The binder, a nanobody, covers a largely helical face of the mRNA interferase YafQ from Myroides, together with a neighbouring strand. This surface combines hydrophobic side chains with a group of lysines and an acidic stretch of helix.

Target sequence: MYQLQLTSQFKKDFKKIKNNKKRLKKVLDLIDLLIEGGVGNVPIEMRPHKLIGNWNGRLECHLESDYLIIWFEEKNPNIIRLEHVGSHSELFEWFC

Starting nanobody sequence: EVQLVESGGGLVQAGGSLRLSCVASGITVSESYLAWYRQPPGNERDWVATIIVRNTEYADSVKGRFTVSRDNAKNTLYLQMNSLEPEDTATYYCWDDFNEIWGQGTLVTVSS

Predicted structure:
């Protein structure tokens, strides 16, 4: 079991999708999986993986082919920190 | 606009029970990250319980005595408080973590 934390940026990203029931369901279902067992509970088809470079230490998976969620996992205590959700261009444009 | 309105507080003797309600508007409680906090007189707000999707968590001090739940038809979050003790005396607040909104609070007083 992980404790869930949300960053201010994630909350801003999430507001953009709260009226999109399909995306909302995907985010809530993923949150449930992450709280229960972290990245190990994410289905392979969502392509969970570690990020590199400026994002080193973060995890990512695909809610849709170009719609991503980014989080950090901590141990001792077990924390899932959701940091971003959005399209690839929305999330990575800031670091070019 | 998101609003949370707590009710159900009052005076109760030690060992008694109360159920607090938090009626929500502007959000859907079944799709929200909601919590109960309490603020004892003269102290900081302390976390009590959290509910998101199918997961609930409780502070150690209330485990086994308090239960958080939802009624989706009434768009209401509940806190069932059993085996109340004088140290449970506090103003209880509903919190929506996604929108960062507090309710106005409801006072619970537990007398010995």

All structures and binding effects described here are predicted by computation, and none is an experimental finding. Residues are numbered sequentially along each chain, without an antibody numbering scheme.

In the starting design, E31 of CDR1 forms a salt bridge with target K21, and binder Y33 lies against the strand. CDR2 covers target I31, D32 and I35, while CDR3 meets target L6, K11 and F14. Each step is made on the current lead, the best design so far, and is compared with it.

## Step 1: CDR2 and position 100

R54Q/N55V/E100D is predicted to weaken binding. In the current lead, R54 forms a salt bridge and N55 a hydrogen bond with target D32, while binder E100 pairs with target K11. The variant has no reliable binding geometry, but the chemistry suggests a cost: glutamine lacks the charge, valine the polar group and aspartate the reach. The starting design is kept.

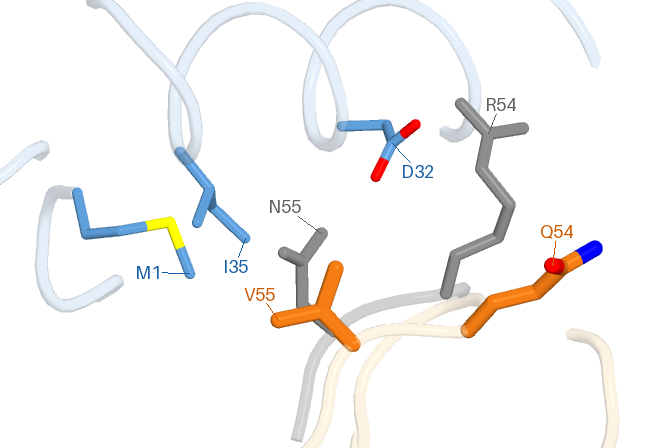
N55V and R54Q are laid onto the earlier pose near target M1, D32 and I35, with old side chains in gray, new ones in orange and target residues in blue. Only one of the repeated predictions is pictured each time, with dashes for its possible hydrogen bonds; the discussion ignores those that don't recur across predictions.

## Step 2: Larger residues at 33 and 99

Y33W/N99R is predicted to be damaging and is dropped. Binder Y33 rests on target L4 and L6 and hydrogen-bonds to the L4 backbone, whereas binder N99 only grazes target K15 and K18. The new contacts are uncertain. Tryptophan may fit the strand poorly, or arginine may be repelled by the lysines.

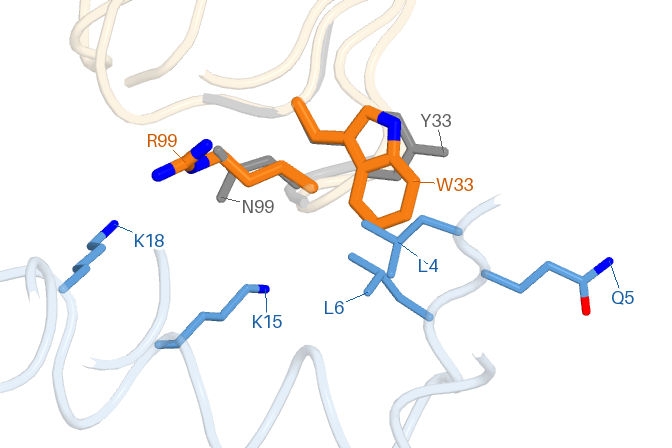
Y33W and N99R are overlaid on the earlier pose beside target L4, Q5, L6, K15 and K18.

## Step 3: Tyrosine at 54

On its own, R54Y is predicted to weaken binding greatly. A neutral ring cannot reproduce the arginine's salt bridge with target D32. Lost charge pairing is therefore a plausible cause, though the variant cannot be placed with confidence and the ring's shape may also matter.

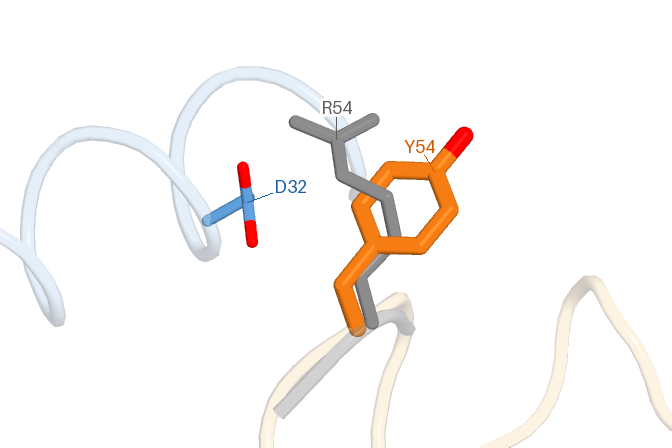
R54Y is shown beside target D32.

## Step 4: Exchanging aromatic residues

The combination Y33T/F98L/E100W is predicted to be severely damaging. It removes the binder rings that cover target L4, L6 and F14, along with a salt bridge to target K11. No dependable pose emerges, and the cost cannot be divided among the replacements.

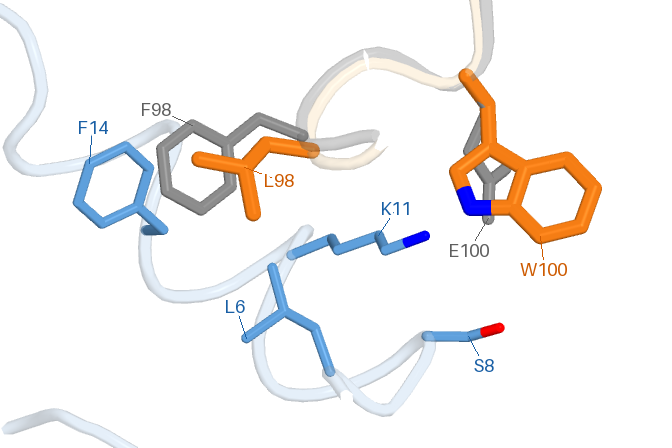
E100W and F98L are superimposed on the earlier pose with target L6, S8, K11 and F14.

## Step 5: Shortening two glutamates

A large loss of binding is predicted for E31D/E100N. Binder E31 lies along target L24 and L28 and pairs with K21, much as binder E100 both leans on and pairs with target K11. Glutamate's length probably allows this double role. The shorter replacements may fail to reach, and asparagine is also uncharged, but their placement is unresolved.

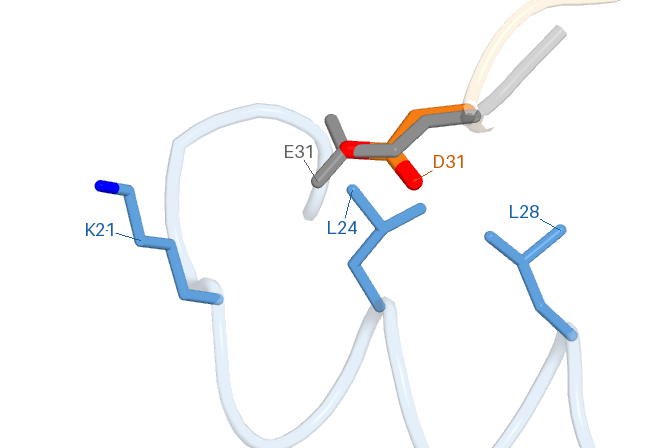
E31D appears with target K21, L24 and L28.

## Step 6: Positions 53, 57 and 97

V53F/E57G/D97L is predicted to be highly damaging, so the starting design remains the current lead. Binder V53 sits against target L28 and D32, binder E57 is peripheral, and binder D97 forms a salt bridge with target K11. Without a trustworthy pose, crowding by phenylalanine and loss of the charge pair are both only possibilities.

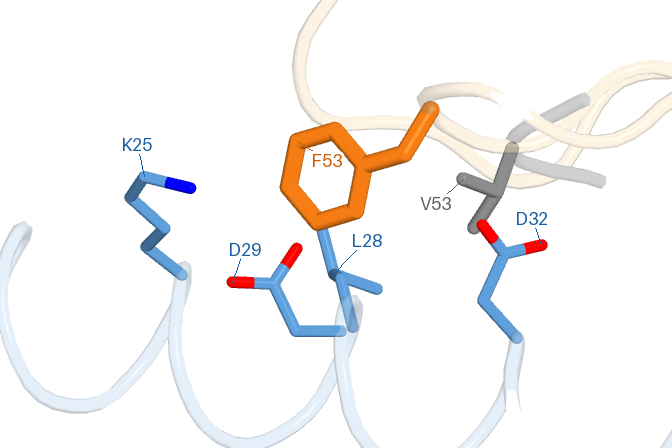
V53F is drawn among target K25, L28, D29 and D32.

## Step 7: Threonine at 99

N99T is predicted to strengthen binding, and this variant becomes the current lead. Asparagine only brushes target K15 and K18, and threonine makes no persistent contact. Elsewhere, binder N55 loses its hydrogen bond to target D32. The contacts do not explain the gain.

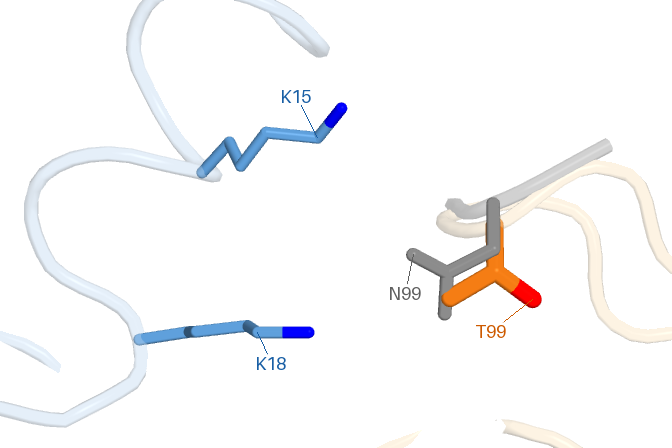
N99T is shown near target K15 and K18.

## Step 8: Serine at 53, glutamate at 97

The pair V53S/D97E is predicted to be advantageous and is carried forward. Where valine rests against target L28 and D32, serine offers a hydroxyl that hydrogen-bonds to D32. Binder E97 keeps the backbone hydrogen bond and salt bridge with target K11, and its longer chain adds packing against target L6 and K11.

Other binder residues gain too: E31 now packs against target K21, I52 reaches target L28, and R54 adds a backbone hydrogen bond to target D32. Either replacement, or both, could be responsible.

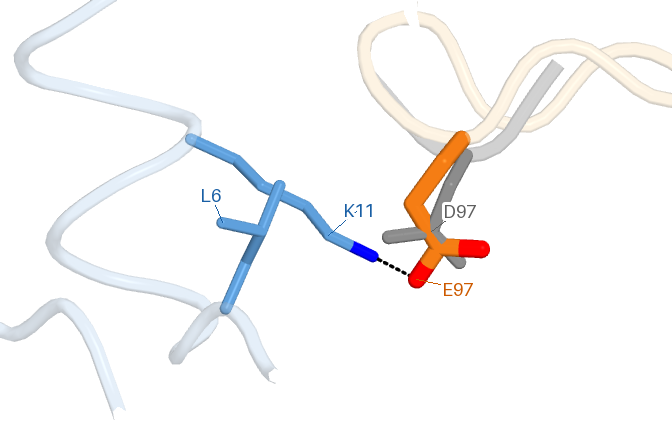
D97E is shown with target L6 and K11.

## Step 9: Asparagine at 99

The reversion T99N is predicted to weaken binding, so T99 stays. The restored asparagine scarcely reaches target K18, while hydrogen bonds from binder R54 and N55 to target D32 and E36, respectively, disappear. Threonine is thus preferred in two backgrounds, perhaps through an effect on loop shape.

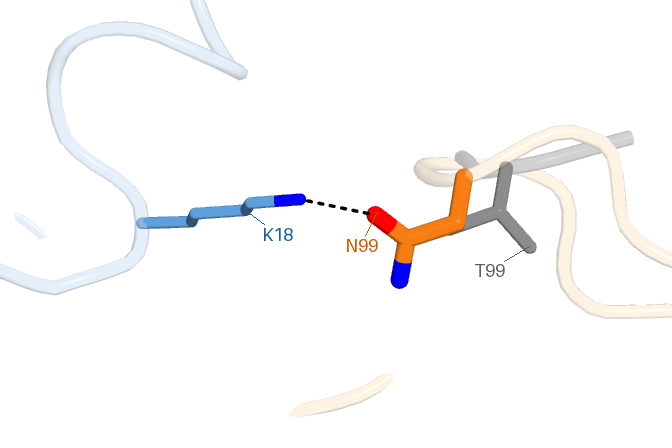
T99N is drawn beside target K18.

## Step 10: Smaller residues in CDR3

F98V/E100D is predicted to weaken binding sharply and is set aside. Valine keeps contact with target F14 but trades L6 for K15. Aspartate loses both the packing and the salt bridge that binder E100 makes with target K11, which suggests that it is too short. In CDR2, S53 gains contact with target L28, but R54 and N55 give up polar contacts with the acidic stretch.

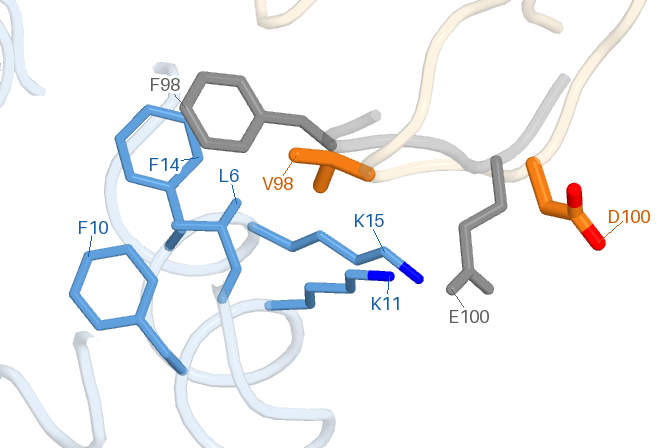
F98V and E100D appear with target L6, F10, K11, F14 and K15.

## Step 11: Positions 57, 97 and 98

Together, E57N/E97D/F98I are predicted to be advantageous, and all three enter the current lead. Binder position 57 has no lasting contact before or after. The return to D97 preserves the polar bonds to target K11 but gives up glutamate's packing, and binder E31 no longer packs against target K21.

Isoleucine at 98 lies on target F14 and K15, where phenylalanine covers L6 and F14. Valine has the same partners in step 10, so these contacts alone do not account for the gain. The contrast may reflect isoleucine's greater bulk or the accompanying replacements.

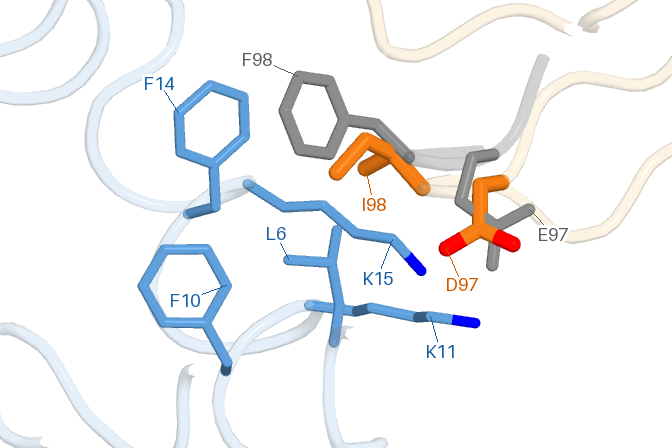
F98I and E97D are shown against target L6, F10, K11, F14 and K15.

## Step 12: Neutral residues at 54 and 97

Weaker binding is predicted for R54S/D97N, which is not retained. Binder S54 still hydrogen-bonds to target D32, and binder N97 to target K11, but the salt bridges with D32, E36 and K11 are gone. Although neighbouring contacts also shift, the result suggests that neutral hydrogen bonds do not fully substitute for charge pairing here.

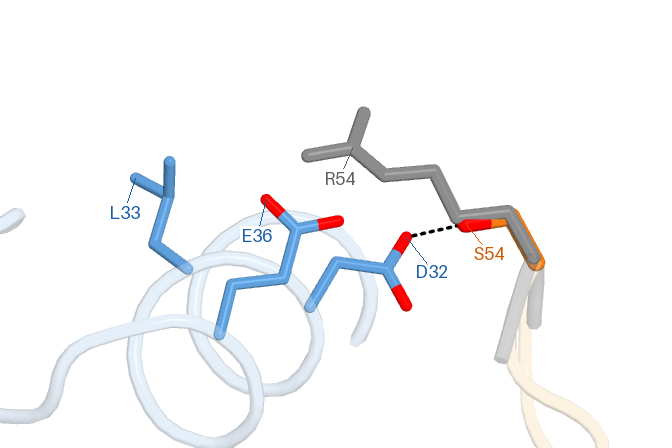
R54S is drawn with target D32, L33 and E36.

## Step 13: Positions 33, 52 and 97

Y33V/I52L/D97R is predicted to be very damaging. Valine at 33 hardly meets the target, losing tyrosine's packing and its hydrogen bond to the target L4 backbone. Leucine at 52 keeps target L4 and I31 but exchanges L28 for I35. Arginine at 97 bonds to the L4 backbone and leaves target K11, plausibly because like charges repel. Binder R54 also loses its salt bridge with target D32.

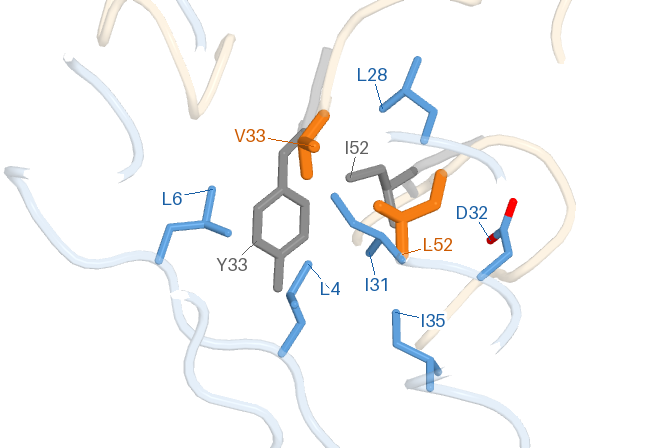
I52L and Y33V appear among target L4, L6, L28, I31, D32 and I35.

## Step 14: Positions 33, 55 and 98

The variant Y33R/N55H/I98F is predicted to bind more weakly than the current lead. Arginine maintains the contacts with target L4 but leaves L6. Histidine spreads over target M1, D32, I35 and E36, keeping the hydrogen bond to E36 and losing the one to D32. Phenylalanine covers target L6, F10 and F14. The broader packing apparently fails to offset the losses, which include binder I52's contact with target L28.

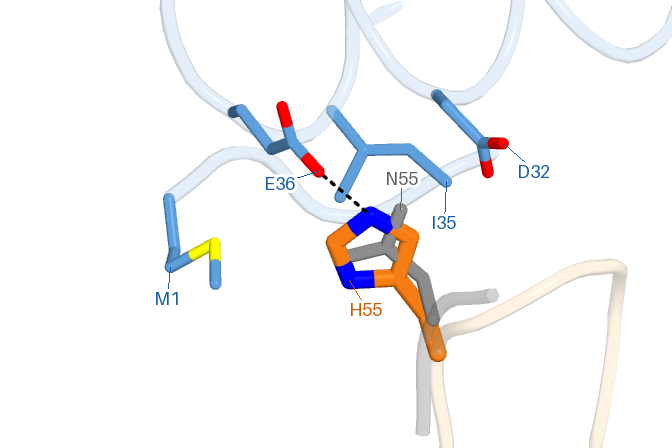
N55H is shown with target M1, D32, I35 and E36.

## Step 15: Tyrosine at 52, methionine at 97

I52Y/D97M is predicted to weaken binding substantially. Binder I52 fits among target L4, L28 and I31, where tyrosine may be too large, and methionine cannot form a salt bridge with target K11. Both explanations are tentative because the variant's position on the target is uncertain.

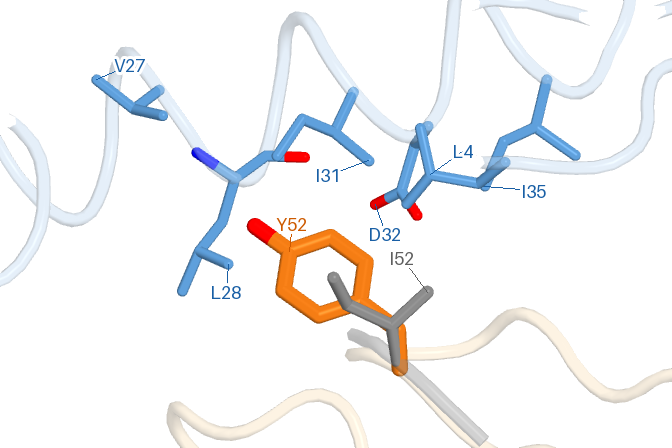
I52Y is laid onto the earlier pose among target L4, V27, L28, I31, D32 and I35.

## Step 16: Leucine at 26, proline at 98

Severe damage to binding is predicted for G26L/I98P. Binder G26 has no stable target contact, while I98 rests on target F14 and K15. No reliable complex is obtained. Removing a glycine and introducing a proline both restrict the backbone, so either loop may be distorted.

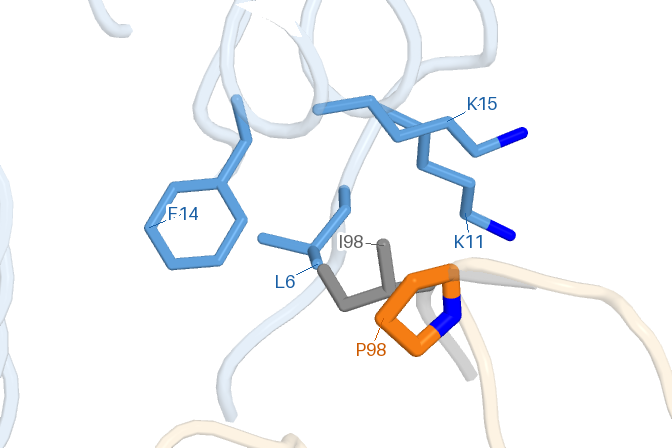
I98P is drawn near target L6, K11, F14 and K15.

## Step 17: Positions 33, 53 and 98

Y33P/S53G/I98F is predicted to be strongly damaging, and the current lead stands. Proline removes the tyrosine that bonds to target L4, and glycine removes the hydroxyl that bonds to target D32. The new contacts cannot be assigned, but these losses seem likelier causes than F98, which earlier leads accommodate.

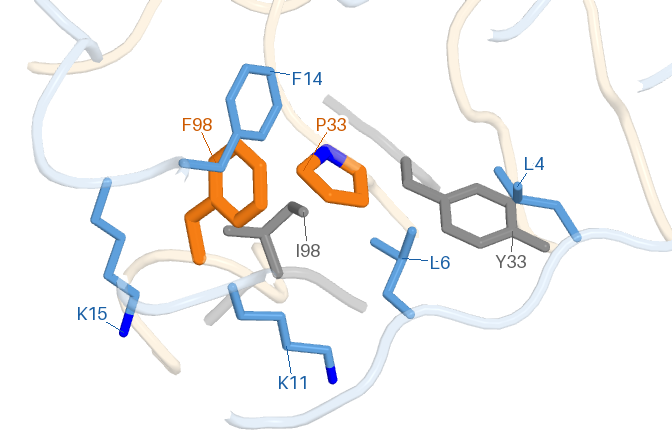
I98F and Y33P are shown with target L4, L6, K11, F14 and K15.

## The resulting design and the target's preferences

The best design is that of step 11. It differs from the start by V53S/E57N/F98I/N99T, has a confidently modelled interface and is predicted to bind far more strongly.

Final sequence: EVQLVESGGGLVQAGGSLRLSCVASGITVSESYLAWYRQPPGNERDWVATIISRNTNYADSVKGRFTVSRDNAKNTLYLQMNSLEPEDTATYYCWDDITEIWGQGTLVTVSS

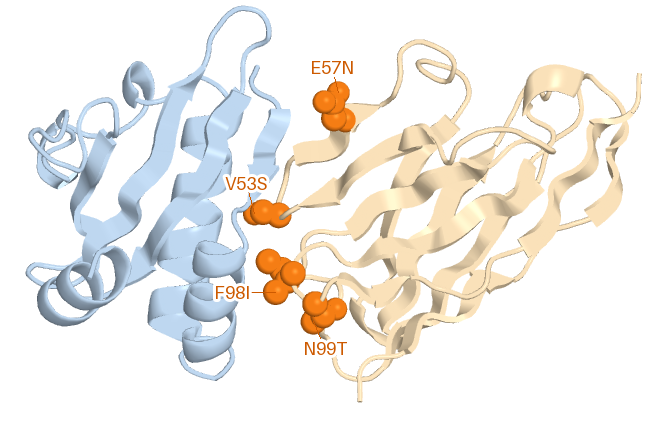
The whole final complex is shown with the target in pale blue, the binder in pale orange and side chains that differ from the start as orange spheres.

The predictions favor a binder that covers the hydrophobic patch and matches the charges around it. Binder Y33 supplies a ring for target L4 and L6 and a hydrogen bond to the strand. Isoleucine suits position 52, against target L4, L28 and I31, and position 98, against target F14 and K15.

The target's lysines are best met by acids: binder E31 for K21, and binder E100 with aspartate or glutamate at 97 for K11. Target D32 and E36 are matched by hydrogen-bond donors and a positive charge, provided by binder S53, R54 and N55. Threonine is favored over asparagine at 99 despite making no steady contact.

The predictions disfavor neutralizing or reversing these charges, shortening the glutamates at 31 and 100, replacing Y33, placing aromatic rings at 52 to 54, and putting proline at contact positions. Most of these cautions rest on combined replacements, since only positions 54 and 99 are varied alone.